Sequence edits in a minibinder against a YdhG-like domain-containing protein

The starting design was a 65-residue helical minibinder that laid its second helix across strands and loops of the target, a YdhG-like domain-containing protein. All structures and binding outcomes described here were computed rather than measured.

Target sequence: MKNYAAKTIDEYIAHASKGAQPKLKELRKLIQLTIPEAEESIKWGIPFYMYHGMLGGFSVFKSHISFGLGGPRLSAKLRADLLKKGYETGAKIIQIKFNQKIPTAVIKGILKNQARINKAQKGINK

Starting design: MTLFEFLKKSFKKIITGEMPLNEADYLKSFVDDLYGDGQLTKKEYKELEKTYNKVYKIIEEKASQ

Along helix 2, binder Tyr26 sat among target Trp44, Phe48, Met54 and residues 68 to 70, and binder Asp33 hydrogen-bonded to target His64, Ser66 and Gln95. Binder Glu23 and Asp25 formed salt bridges with target Lys43 and Arg73, respectively, while Phe30, Leu34 and Asp37 surrounded target Phe61. Helix 1 rested against target Tyr4 and Trp44. Every edit below was made in the binder, on the best design so far.

1. The first mutant combined p.Leu27Phe and p.Asp37Met in helix 2, and predicted binding was reduced. Phe27 still touched target Trp44. Met37 lay against target Phe61 and His64 but lacked the aspartate's hydrogen bonds to target Lys62, and binder Asp33 lost its bond to His64. These polar losses were a plausible cause.

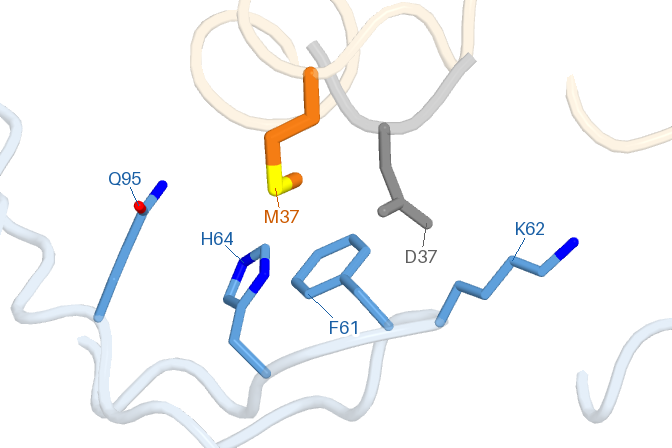
The p.Asp37Met site near target Phe61, Lys62 and His64, with the old side chain gray, the new one orange and target residues blue. Here and below, any dashes link polar atoms that lie close in one sampled model; the description keeps to bonds found in a majority of the models.

2. With p.Tyr26Val and p.Asp33Asn, both in helix 2, predicted binding was greatly reduced. The mutant could not be placed reliably on the target. Valine was probably too small to replace the ring, and asparagine removed the charge from a hydrogen-bonding site, but their effects were not separable.

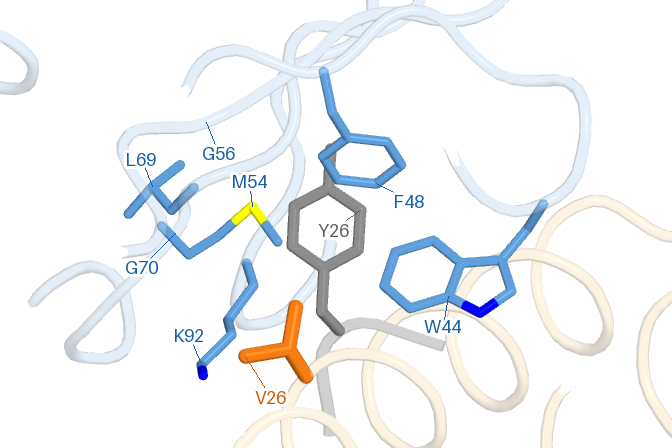
The p.Tyr26Val site near target Trp44, Phe48 and Met54.

3. Pairing p.Leu34Val with p.Asp37His in helix 2 reduced predicted binding. Both original residues had touched target Phe61, and Asp37 had bonded to the backbone of target Lys62. The new binding position was too uncertain to show what replaced those contacts.

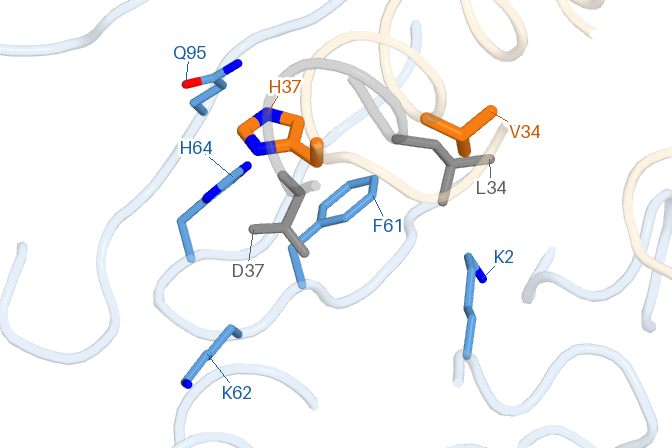
The p.Asp37His and p.Leu34Val sites near target Phe61, Lys62 and His64.

4. Predicted binding was reduced by p.Asp37Tyr in helix 2 with p.Tyr52Phe in helix 3. Tyr37 hydrogen-bonded to target Gln95 instead of Lys62, and binder Asp33 again lost its bond to target His64, suggesting that a bulky neighbor disturbed it. Phe52 lacked the tyrosine's faint contact with target Arg73.

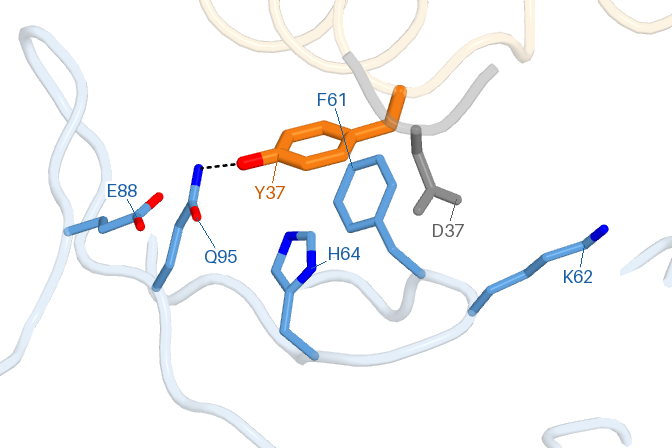
The p.Asp37Tyr site near target Phe61, His64 and Gln95.

5. The helix 2 edits p.Glu23Leu and p.Tyr26His reduced predicted binding. No dependable arrangement emerged. Leucine could not form the salt bridge to target Lys43, and the smaller, more polar histidine presumably suited the tyrosine's largely hydrophobic pocket less well.

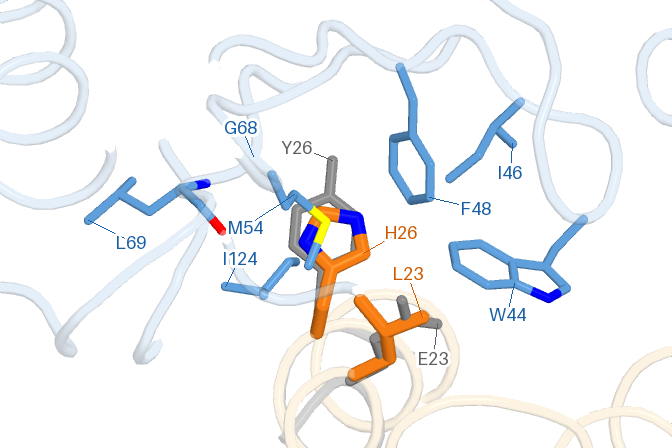
The p.Tyr26His and p.Glu23Leu sites near target Trp44, Phe48 and Met54.

6. After p.Leu3Phe in helix 1 and p.Phe30Leu in helix 2, predicted binding was essentially unchanged. Phe3 kept the contact with target Tyr4. Leu30 retained target Ile46 but not Ser59 or Phe61, while binder Ser29 gained a hydrogen bond to the backbone of target Lys92. A ring at position 30 seemed dispensable.

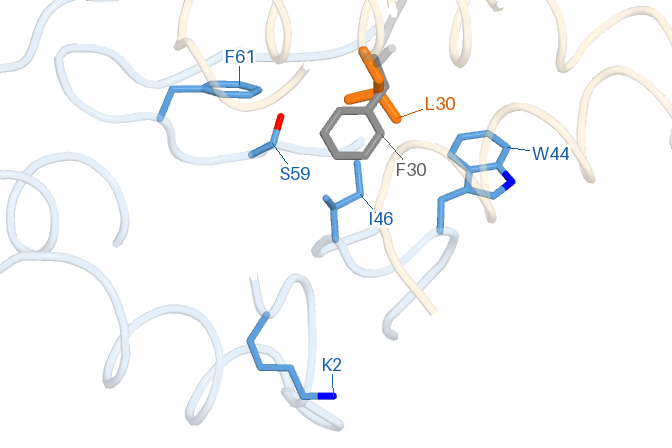
The p.Phe30Leu site near target Ile46, Ser59 and Phe61.

7. A mutant carrying p.Asp33Val and p.Leu34Met in helix 2 showed reduced predicted binding. Its placement beside target Phe61 was uncertain. Valine's side chain could not hydrogen-bond to target His64, Ser66 or Gln95, a likelier explanation than the conservative change at position 34.

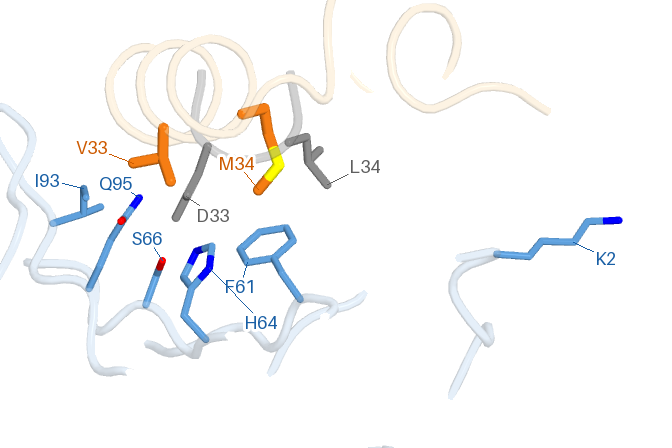
The p.Asp33Val and p.Leu34Met sites near target Phe61, His64, Ser66 and Gln95.

8. Combining p.Glu23Leu with p.Phe30Ser in helix 2 also reduced predicted binding. The complex could not be modelled with confidence. Losing the charge opposite target Lys43, the bulk against target Ile46 and Phe61, or both could have been responsible.

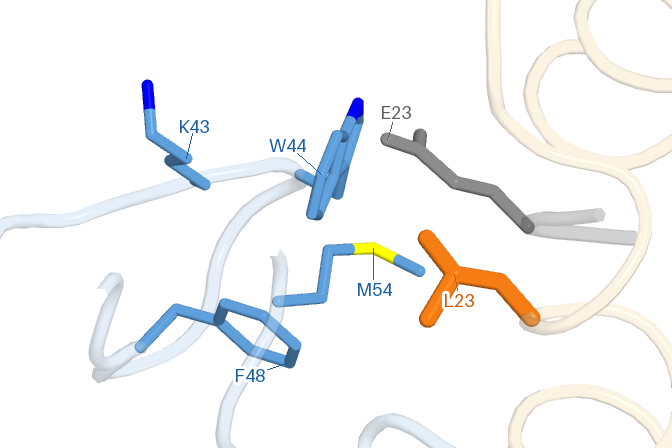
The p.Glu23Leu site near target Lys43, Trp44 and Met54.

9. The helix 2 pair p.Asp25Ser and p.Leu34Val left predicted binding about the same. Ser25 exchanged the salt bridge with target Arg73 for a hydrogen bond to target Lys92, and Val34 still met target Phe61. This tolerance of valine pointed to His37 as the likelier problem in mutant 3.

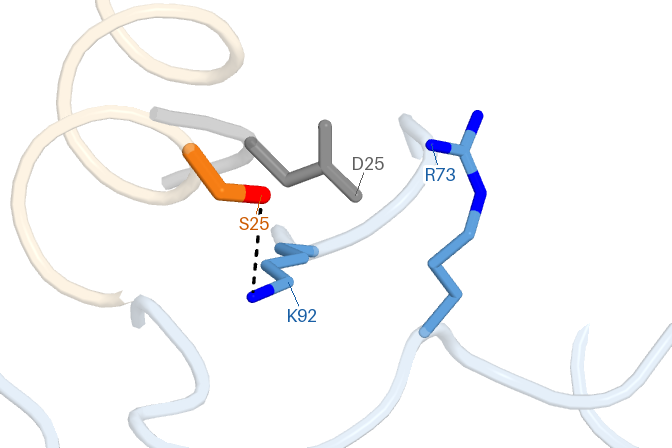
The p.Asp25Ser site near target Arg73 and Lys92.

10. Predicted binding was improved by p.Ser10Asn in helix 1 together with p.Phe30His in helix 2. Asn10 lay against target Trp44, which the shorter serine had only grazed. His30 kept target Ile46 and Phe61 but lost Ser59. Neither edit could be credited alone, and both were carried forward in the new best design so far.

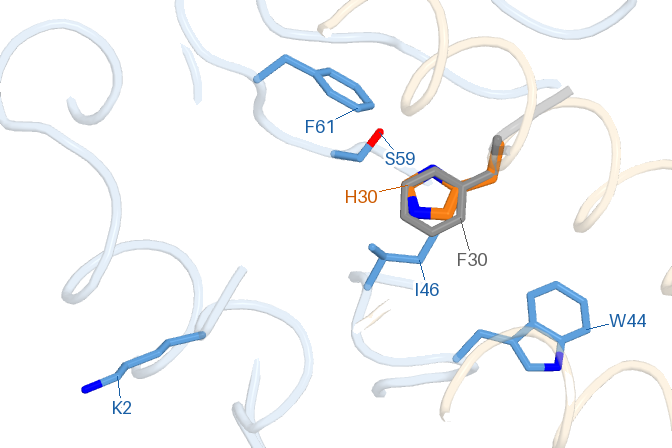
The p.Phe30His site near target Ile46, Ser59 and Phe61.

11. With p.Tyr26Phe and p.Asp33Glu in helix 2, predicted binding was effectively unchanged. Phe26 occupied much the same pocket without the hydrogen bond to the backbone of target Gly57, and Glu33 preserved the bonds to target His64, Ser66 and Gln95. Keeping the ring and the carboxylate apparently sufficed.

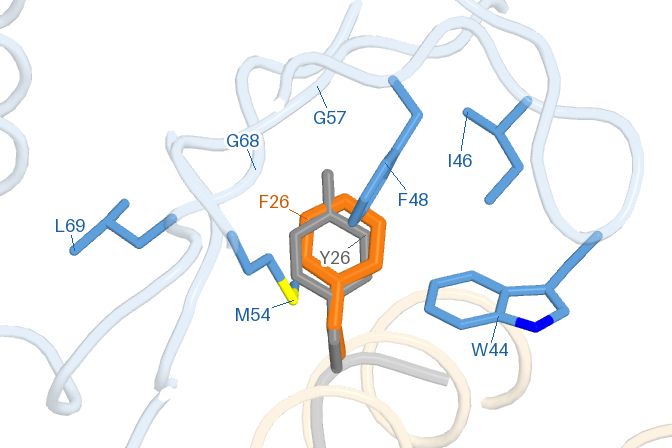
The p.Tyr26Phe site near target Trp44, Phe48 and Gly57.

12. Introducing p.Met19Val, in the loop before helix 2, and p.Asp37Ile, within that helix, greatly reduced predicted binding. Met19 had touched target Trp44 and Asp37 had bonded to target Lys62, but the mutant found no reliable position. The result fitted the earlier losses whenever Asp37 was replaced, although Val19 may have contributed.

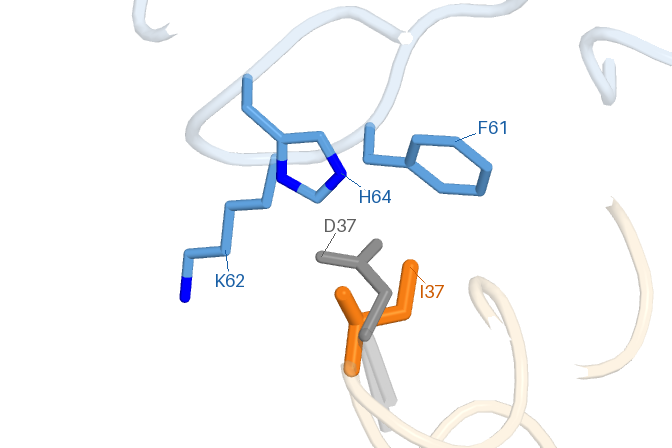
The p.Asp37Ile site near target Phe61, Lys62 and His64.

13. The single loop edit p.Met19Glu greatly improved predicted binding. Glu19 gave up the methionine's contact with target Trp44 and formed a salt bridge with target Lys43, suggesting that an acid suited this edge of the site better than a hydrophobic chain. This mutant became the best design so far.

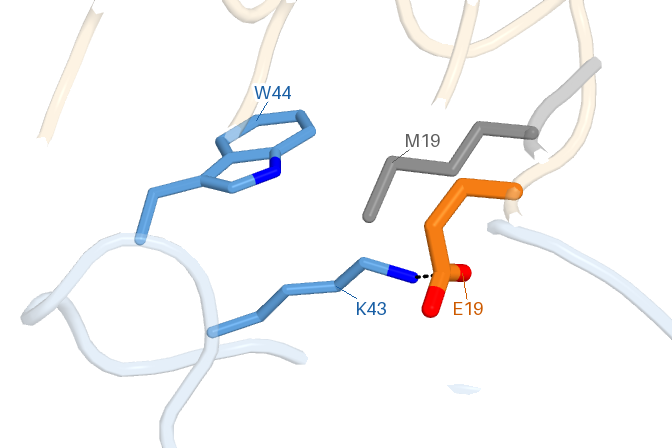
The p.Met19Glu site near target Lys43 and Trp44.

14. On its own, p.Asp33Leu in helix 2 greatly reduced predicted binding. Leu33 still touched target Phe61 and Ile93, but the hydrogen bonds to target His64, Ser66 and Gln95 disappeared, as did bonds made by binder Ser29 and Tyr52. Leucine is close to aspartate in size, so polarity was probably what this site required.

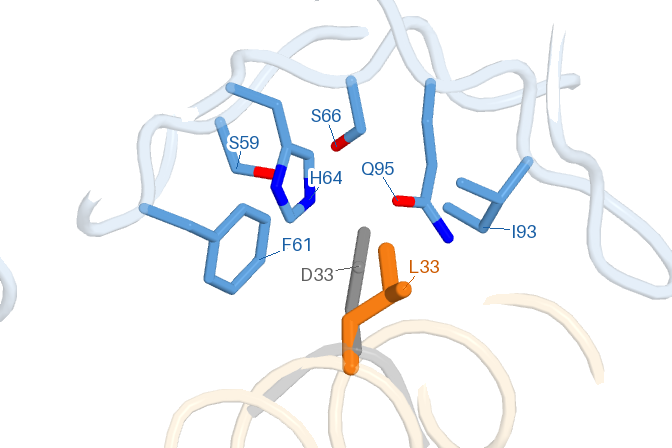
The p.Asp33Leu site near target His64, Ser66 and Gln95.

15. The edits p.Ile14Ala in helix 1 and p.Lys57Arg in helix 3 improved predicted binding. Neither position touched the target consistently, before or after, so direct contacts did not explain the gain. Binder Glu19 traded its salt bridge with target Lys43 for a hydrogen bond to the backbone of target Met54, which binder Asn22 now also touched. Both edits were carried forward.

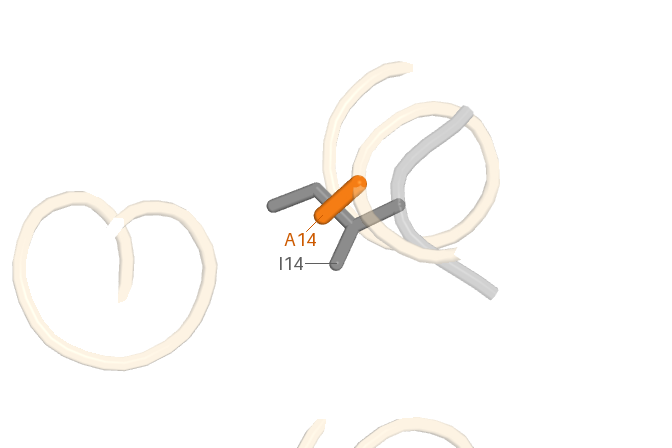
The p.Ile14Ala site, with no target residue close enough to be drawn.

16. Predicted binding was reduced when p.Asp25Phe accompanied p.Ser29Lys in helix 2. Phe25 lay against target Arg73 without a salt bridge, and Lys29 lost the serine's hydrogen bond to the backbone of target Lys92. Binder Asp33 and Tyr52 also lost hydrogen bonds. Added bulk and a more positive charge may have suited this basic patch poorly.

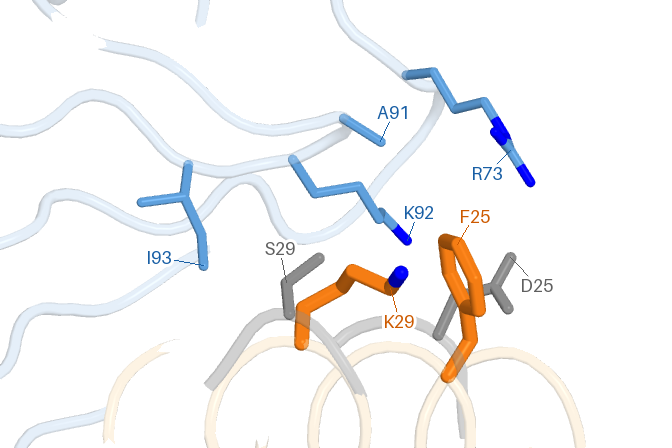
The p.Ser29Lys and p.Asp25Phe sites near target Arg73 and Lys92.

17. For p.Tyr26Phe in helix 2 with p.Glu47Asp in helix 3, predicted binding remained much the same. Phe26 again packed against target Trp44, Phe48 and Met54 without bonding to Gly57, and position 47 stayed off the interface. Binder Glu23 lost its salt bridge to target Lys43 at no evident cost.

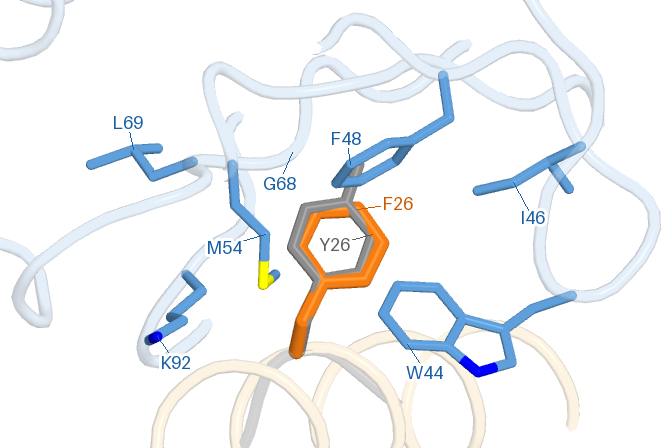
The p.Tyr26Phe site near target Trp44, Ile46 and Phe48.

18. Together, p.Tyr26Phe and p.Ser29Ala in helix 2 left predicted binding practically unchanged. Phe26 sat as in the previous mutant, and Ala29 touched target Lys92 and Ile93 without the serine's hydrogen bond. The salt bridges from binder Glu23 and Asp25 were lost too, implying that neither was essential.

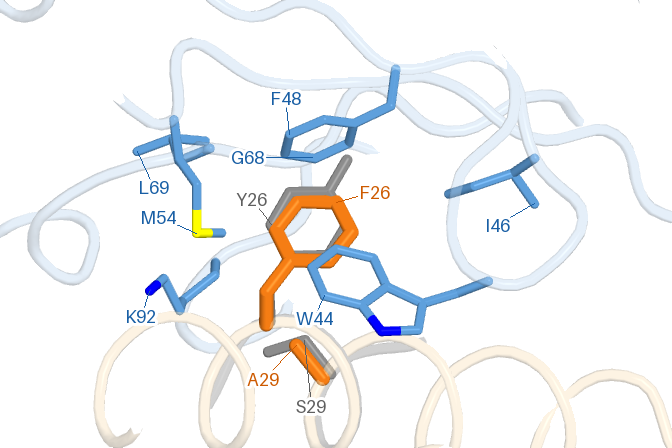
The p.Tyr26Phe and p.Ser29Ala sites near target Trp44, Phe48 and Lys92.

Mutant 15 was the best design overall. It carried p.Ser10Asn, p.Ile14Ala, p.Met19Glu, p.Phe30His and p.Lys57Arg, its interface was modelled with confidence, and its predicted binding was greatly improved over the start.

Final design: MTLFEFLKKNFKKAITGEEPLNEADYLKSHVDDLYGDGQLTKKEYKELEKTYNKVYRIIEEKASQ

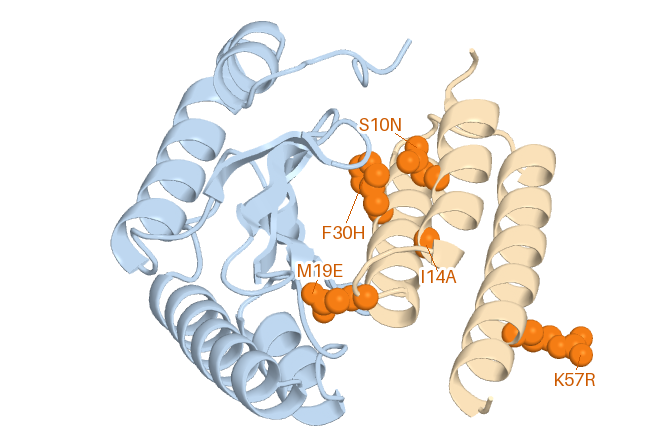
The final complex, with the target pale blue, the binder pale orange and side chains that differ from the start as orange spheres.

The predictions favored an interface carried by helix 2, with tyrosine or phenylalanine at binder position 26 beside target Trp44, Phe48 and Met54, an acid at 33 facing target His64, Ser66 and Gln95, and aspartate at 37 beside target Lys62. Glutamate at 19, near target Lys43 and Met54, was the only gain traceable to a single edit. Asn10 with His30, and Ala14 with Arg57, were favored as pairs. Position 34 tolerated leucine or valine, and positions 25 and 29 accepted small side chains.

The clearest thing to avoid was a hydrophobic residue at position 33. On the weaker evidence of paired edits, the predictions also disfavored replacing Asp37, putting valine or histidine at 26 or leucine at 23, and crowding target Arg73 and Lys92 with bulky or positively charged side chains.